# Tuning a nanobody against cysteine hydrolase

Target, cysteine hydrolase: MTKILLLIDFINEIVHEDGKLAKRGYLEFIRKNNTFINLKKLIQKARDFKIMIINIKVGFSEDYKEAPLNSPLFGLVKKFNALKLDTWATDFHSELEIMEGDKIIIKHRVSAVYGTQLLPTLRALSVDHVYIAGVATDLAVQTTARELHDMDFRITIVEDCCAAANYEDHKATLFTINKIAEIVKVNDLVFN

Starting nanobody, numbered sequentially rather than by an antibody scheme: QVQLQESGGGLVQPGGSLRLSCAASGDISNFNYVGWYRQAPGHQRELVAVKASYTIAMYTESVKGRFTISRDNARKMVYLQMNSLKPEDTAVYYCNAEQVVTRGGQQTRIEYWGQGTQVTVSS

Backbone model:
């Protein structure tokens, strides 16, 4: 019975005040809802219970060959030099305190599953329960949770460690995803 | 074949505002991206703003907070609202649109460009 914590897209471009995408509402949301304070508690709980942490980052190579031509979300990244791998933009935010035992997975789409090593990794580790936190609640978090549910994983979303562009989208997403995932706050979370 | 024509350029004092319009000769609902570029004398054409959806628009850093791109598919129009204009904004402004099409199993971009409209911000 193996549990894992998945942290999605806590990278500078999205969540740092100097990030090109942060002012789409993510920075304001994170400040207002204390997302990083909550995330630090989550990471500490995971460390204390020896839960493996997988950090996911979205990004594209220098020539952007992985970037889609037709995507309202990603079709402009090349034009704006956004989400470039191996730059500060796709470095994890300093609040995350990445440690040597942590795994890093790169994705090129919204889902942390589609086109990545995540599913093979979860299967090789015999994981059956995935805890999810990340950005955005209504995009990468939601898509990943729904895919992993259809792959027969038990899913728990740590709601106060997620962020969206606005609270209405965050709340609506959590309301609907509670049909297939357990929703908890970090203070109530107990790794069993 | 869609043609783009800009209007609304002109001479304005620093701190002033202009609204550029881009009229399309046909349906623009199939355009994946609409945008504005500019070219000052002696400089390469540079991206100003691009709009992909109702909520997703991106701006070059020097115009963030001052310029707003919008699109009206029913009227076949793209707009650029330019506020707090600076002498550095002086340029010919070009309307641009892109359509992603599939040819031979491969996706490609088709670009459409207007002729340009002059914006001059005098000191």

All structures and binding effects here are computed, not measured.

## Trial 1: Y33H

Q: Is Y33H, in the binder's CDR1, a favourable mutation for binding?

A: No, it is predicted to be strongly unfavourable. Y33 hydrogen-bonds to the backbone of target L69 and S71 and rests against target G75 and L76. With histidine, no reliable complex emerges, perhaps because the smaller, more polar ring covers this patch poorly. The starting design remains the incumbent, the best so far.

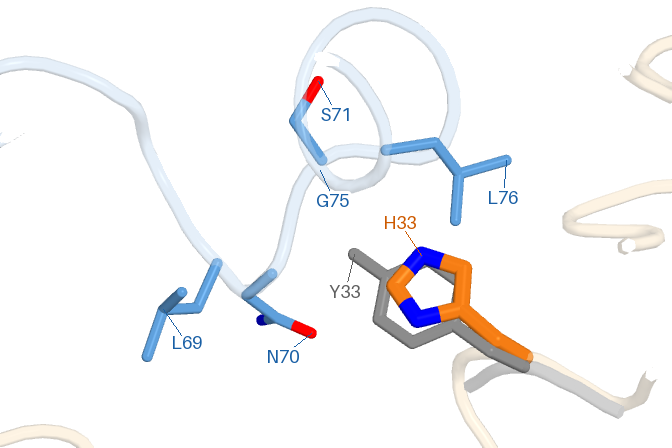
Y33H beside target L69, S71, G75 and L76, with the old side chain gray, the new one orange and target residues blue. Throughout, dashed lines are the polar contacts of just the one model drawn; the text goes by what most predictions agree on, which may be fewer bonds.

## Trial 2: E98F

Q: Could E98F, in CDR3, weaken the interaction?

A: Yes, it is expected to weaken it greatly. Binder E98 forms a salt bridge with target K79. Phenylalanine has no charge to offer that lysine, and the variant's placement becomes uncertain. The incumbent stays.

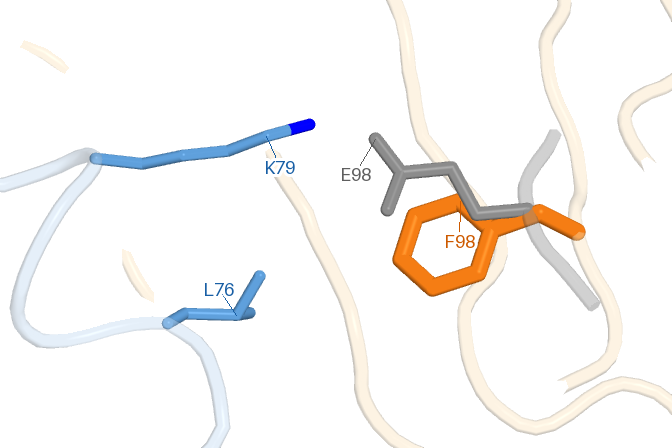
E98F with target L76 and K79.

## Trial 3: Y33F and A57S

Q: Would Y33F, together with A57S in CDR2, disrupt binding?

A: No, predicted binding looks about the same. Binder F33 gives up the tyrosine's hydrogen bonds but still covers target G75 and L76, while position 57 makes no lasting contact before or after.

Binder Q107 gains a hydrogen bond to the target's L69 backbone. Meanwhile, binder N32, L47 and A52 lose contacts with target N70, K79 and L76, respectively. Neither mutation is kept.

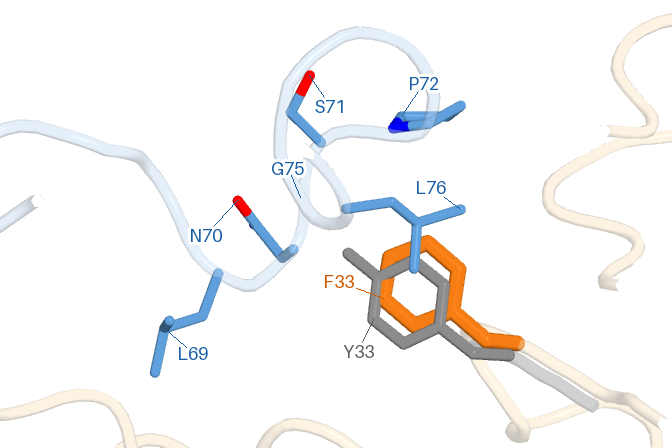
Y33F with target L69 to P72, G75 and L76.

## Trial 4: I56L and R109P

Q: Are I56L in CDR2 and R109P in CDR3 favourable for binding?

A: Yes, the pair is predicted to be favourable. Binder R109 holds a positive charge near target K79. Proline removes that charge and still touches target L69, though a hydrogen bond to the target's G75 backbone goes. At position 56, leucine keeps contact with target P72 but not L73.

Binder Y33 and V50 now reach target K79, and binder M58 reaches target L21. Binder N32 and Y37 lose hydrogen bonds to target N70 and K79, and Y33 leaves target L76. Less charge repulsion may explain the gain, but neither mutation is tested alone. Both enter the incumbent.

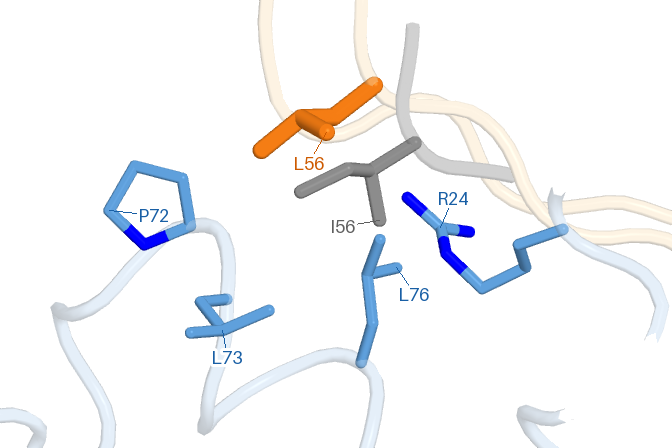
I56L with target R24, P72, L73 and L76.

## Trial 5: E98F

Q: Could E98F weaken the new incumbent's interaction with the target?

A: Yes, a large loss is predicted again, with no dependable binding arrangement. The salt bridge from binder E98 to target K79 seems to matter even with the binder's R109 gone. E98 stays.

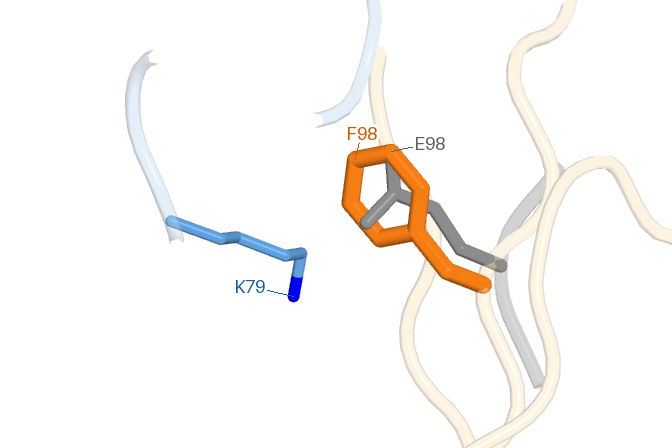
E98F with target K79.

## Trial 6: Y54G and A57S

Q: Would Y54G and A57S, both in CDR2, disrupt binding?

A: No, they enhance modelled binding. Binder A57 only grazes target R24, whereas S57 hydrogen-bonds to it through the serine's backbone. Position 54 has no stable contact either way, and binder L56 shifts from target P72 to L73. Glycine's flexibility may let the loop settle differently, but the credit belongs to the pair. Both are carried forward.

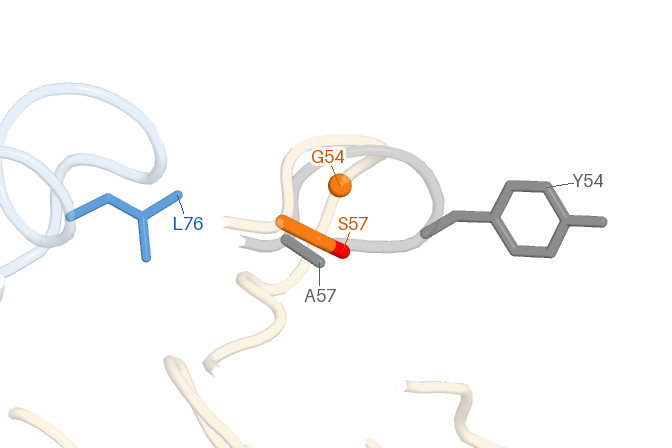
A57S and Y54G with target L76.

## Trial 7: S53F and E98Y

Q: Do S53F in CDR2 and E98Y in CDR3 favour binding?

A: No, the prediction is strongly unfavourable. Binder S53 only brushes target P72, while binder E98 pairs with target K79. With aromatic rings at both positions, the nanobody cannot be placed reliably. The missing charge is a likely cause, though bulk at 53 may contribute. Both are discarded.

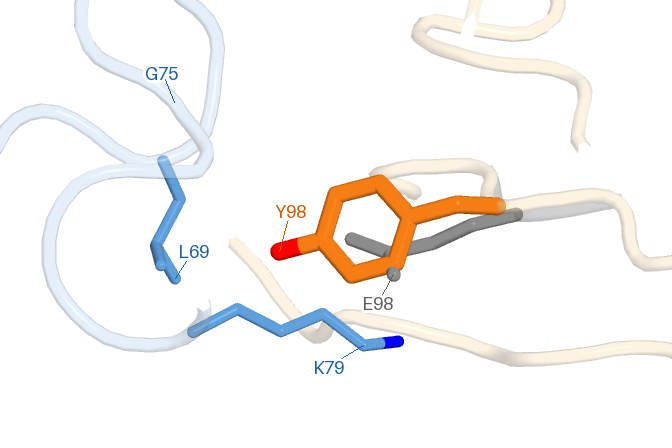
E98Y with target L69, G75 and K79.

## Trial 8: E98K

Q: Could E98K weaken the interaction?

A: Yes, computed binding falls sharply. The mutation replaces the acidic partner of target K79 with another positive charge, and no convincing complex results. Attraction presumably turns to repulsion, although the uncharged replacements suggest that losing the acid is enough. The incumbent stands.

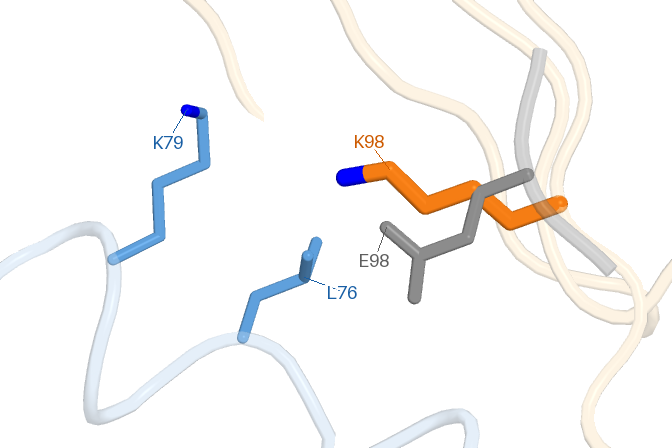
E98K with target L76 and K79.

## Trial 9: Y33N and V100G

Q: Would Y33N, with V100G in CDR3, disrupt binding?

A: Yes, severe disruption is predicted. In the incumbent, Y33 lies against target G75, L76 and K79, and V100 against target L69 and N70. The variant has no trustworthy pose. Both mutations remove nonpolar surface, so either could be responsible, and neither is kept.

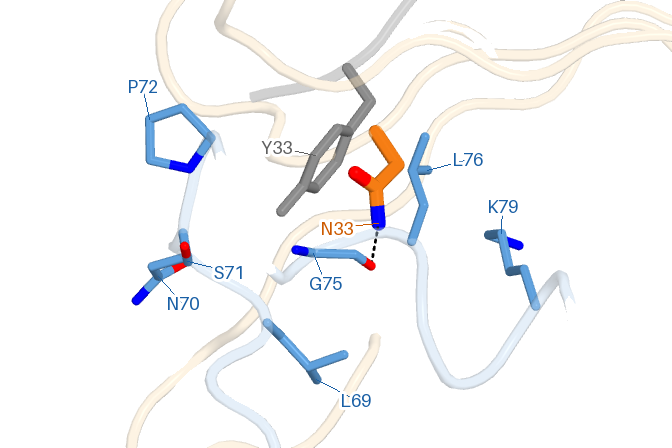
Y33N with target L69 to P72, G75, L76 and K79.

## Trial 10: Y33A and S57G

Q: Is combining Y33A with S57G favourable for binding?

A: No, it is computed to be highly unfavourable. Alanine at 33 merely skims target L76, losing the tyrosine's packing and hydrogen bonds. Glycine at 57 no longer bonds to target R24, and binder L56 leaves target L73. A new hydrogen bond from binder N32 to the target's L69 backbone apparently cannot compensate. The incumbent is unchanged.

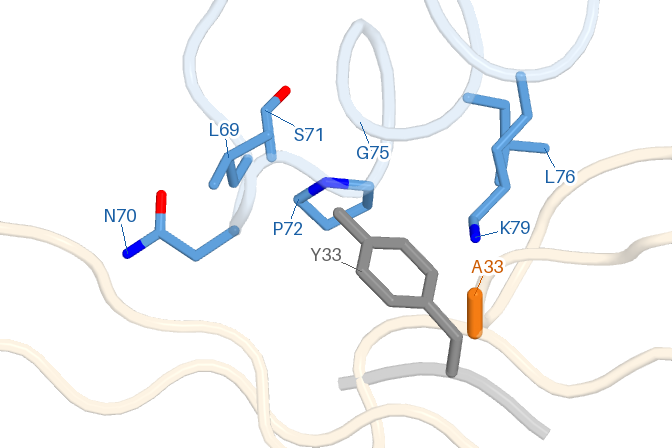
Y33A with target L69 to P72, G75, L76 and K79.

## Trial 11: S57M and V100L

Q: Could S57M and V100L weaken the interaction?

A: Yes, they are expected to weaken it considerably. Binder S57 bonds to target R24, and binder V100 fits against target L69 and N70. Larger side chains might crowd these spots, but the variant's position is too uncertain to tell. Both are dropped.

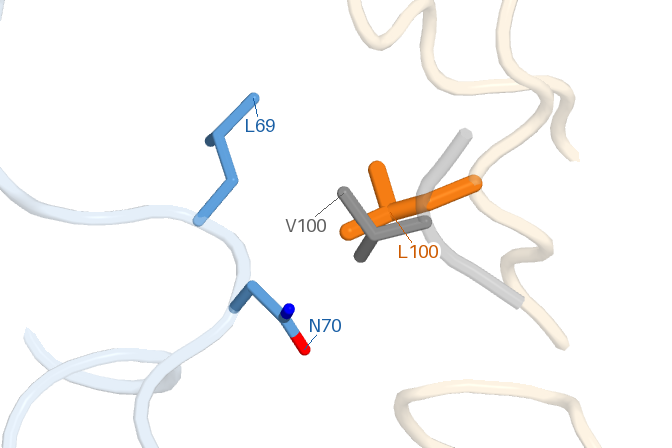
V100L with target L69 and N70.

## Trial 12: Y33F

Q: Would Y33F on its own disrupt binding?

A: No, it is predicted to enhance binding. Removing the hydroxyl costs the hydrogen bonds to the backbone of target L69 and S71, yet the ring keeps target G75, L76 and K79 and adds P72. This suggests that the large nonpolar ring is what suits the patch.

In trial 3, the same mutation comes with A57S in an earlier design and brings no gain, so context seems to matter. F33 now joins the incumbent.

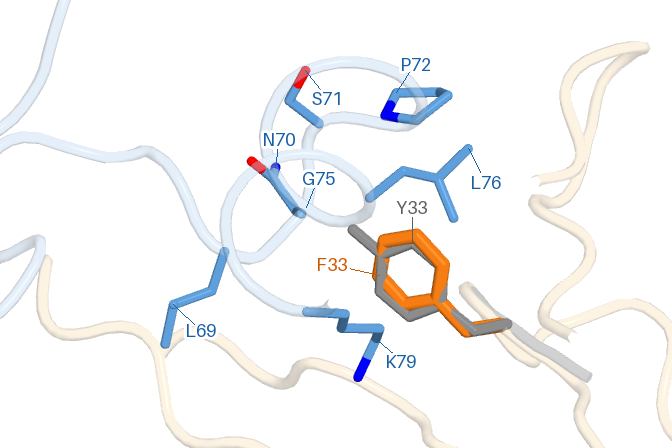
Y33F with target L69 to P72, G75, L76 and K79.

## Trial 13: V50I and V100L

Q: Are V50I in CDR2 and V100L in CDR3 favourable mutations?

A: No, predicted binding is far worse. Binder I50 retains the valine's contacts with target L76, K79 and F80, binder L100 retains target L69 and N70, and binder L56 gains target L76. However, binder Q107 loses its hydrogen bonds to target L69 and N70, along with its packing against L69. The added bulk may displace it. Both valines stay.

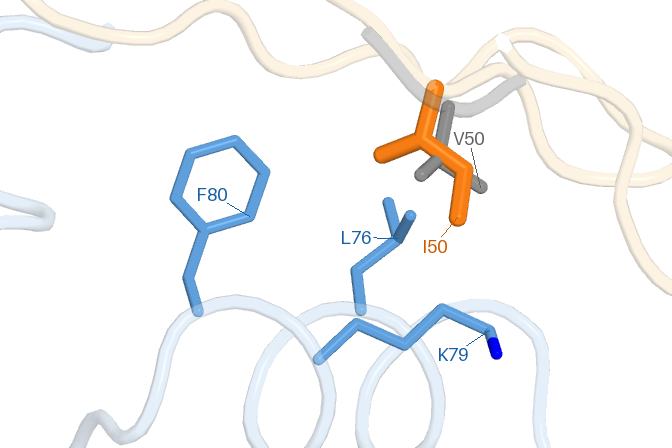
V50I with target L76, K79 and F80.

## Trial 14: N32W

Q: Could N32W, in CDR1, weaken the interaction?

A: Yes, the modelled interaction is much weaker. Binder N32 hardly reaches target N70, whereas tryptophan presses against target N70 and P72. Binder L56 gains target L76, but binder A52 loses it, and binder Q107 loses its hydrogen bond to target N70. The big ring may make its contacts at the expense of the surrounding fit. N32 stays.

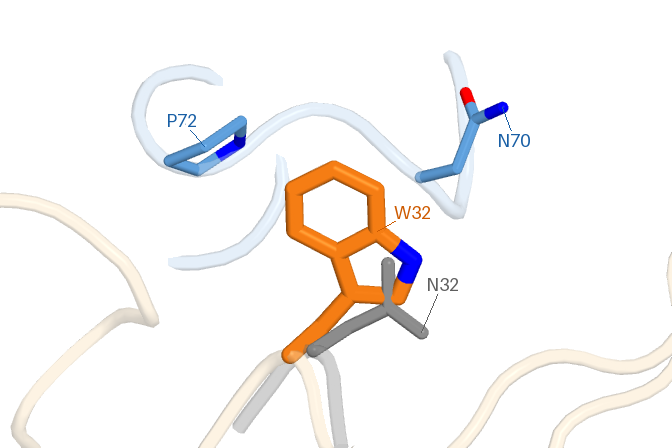
N32W with target N70 and P72.

## Trial 15: A52G and V100T

Q: Would A52G in CDR2 and V100T in CDR3 disrupt binding?

A: Yes, they are predicted to disrupt it badly. Glycine removes the methyl group that meets target P72 and L76. Threonine, shaped like valine but polar, loses target N70 and only grazes L69. Binder L56 picks up target L76, but the loss of packing at two sites probably outweighs that. Neither mutation is adopted.

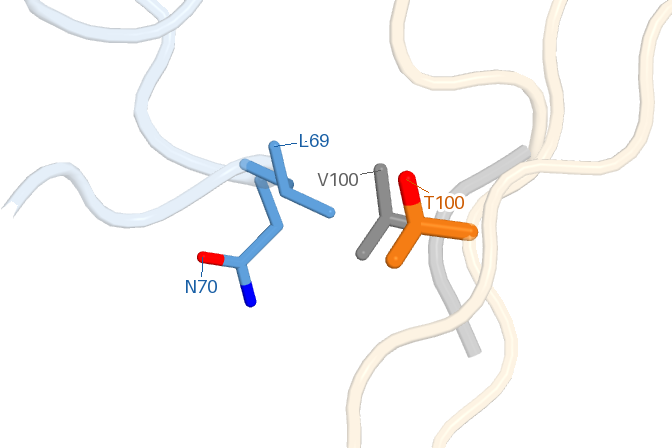
V100T with target L69 and N70.

## Trial 16: F33K

Q: Is F33K a favourable change for binding?

A: No, it is expected to be very unfavourable. Binder F33 sits among target P72, G75, L76 and K79, and lysine yields no credible complex. It lacks the ring's broad face and may also repel target K79. The incumbent keeps F33.

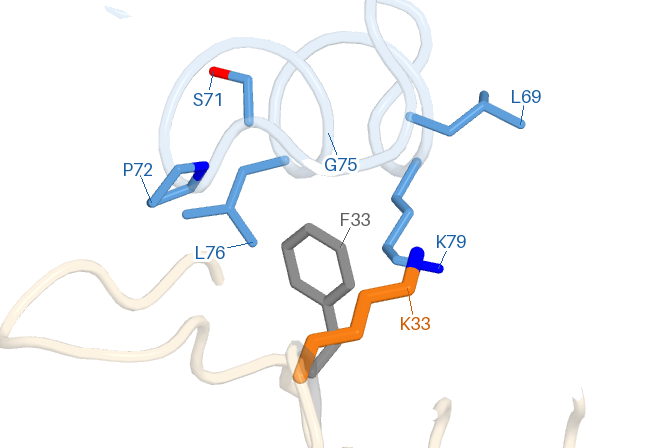
F33K laid onto the earlier design's pose, with target L69, S71, P72, G75, L76 and K79.

## Trial 17: L56T and V100I

Q: Could L56T and V100I weaken the interaction?

A: Yes, a large weakening is predicted. Binder T56 touches target L76 in place of L73, while binder I100 keeps target L69 and N70. These modest contact changes do not explain so large a drop. The incumbent stays.

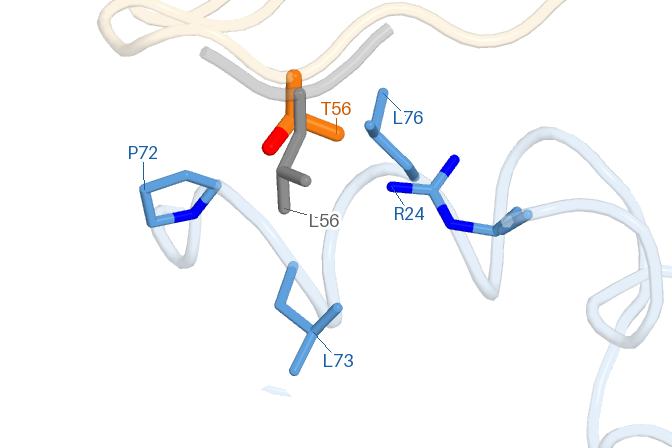
L56T with target R24, P72, L73 and L76.

## What this target wants from a binder

The best design comes from trial 12 and carries Y33F, Y54G, I56L, A57S and R109P. Its modelled interface is confident, and its predicted binding is far better than that of the start.

Final nanobody: QVQLQESGGGLVQPGGSLRLSCAASGDISNFNFVGWYRQAPGHQRELVAVKASGTLSMYTESVKGRFTISRDNARKMVYLQMNSLKPEDTAVYYCNAEQVVTRGGQQTPIEYWGQGTQVTVSS

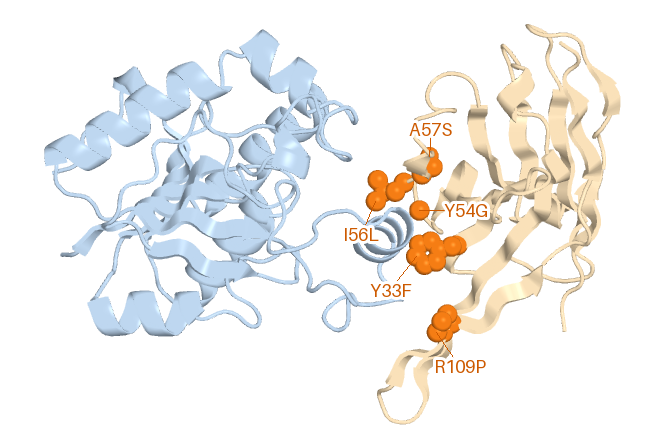
The final complex, with the target pale blue, the binder pale orange and side chains that differ from the start as orange spheres.

The predictions most clearly favour a large aromatic ring at binder position 33, best as phenylalanine, over target P72, G75, L76 and K79, and a glutamate at 98 to pair with target K79.

Around these, they favour closely fitted nonpolar side chains. Binder L47, V50 and M58 together cover target L76, K79 and F80, with M58 also reaching target L21. Binder A52 meets target P72 and L76, and binder L56 meets target L73. Binder V100 and the hydrogen-bonding Q107 hold the target loop at L69 and N70. In the binder, L56 with P109 and G54 with S57 are supported only as pairs.

The predictions disfavour losing the acid at binder position 98, putting smaller polar or charged residues at 33, and placing tryptophan at 32. Positive charge near target K79 also looks best avoided. Valine is the safest choice at 100, since every variant replacing it is predicted to bind far worse, although each also carries a second mutation.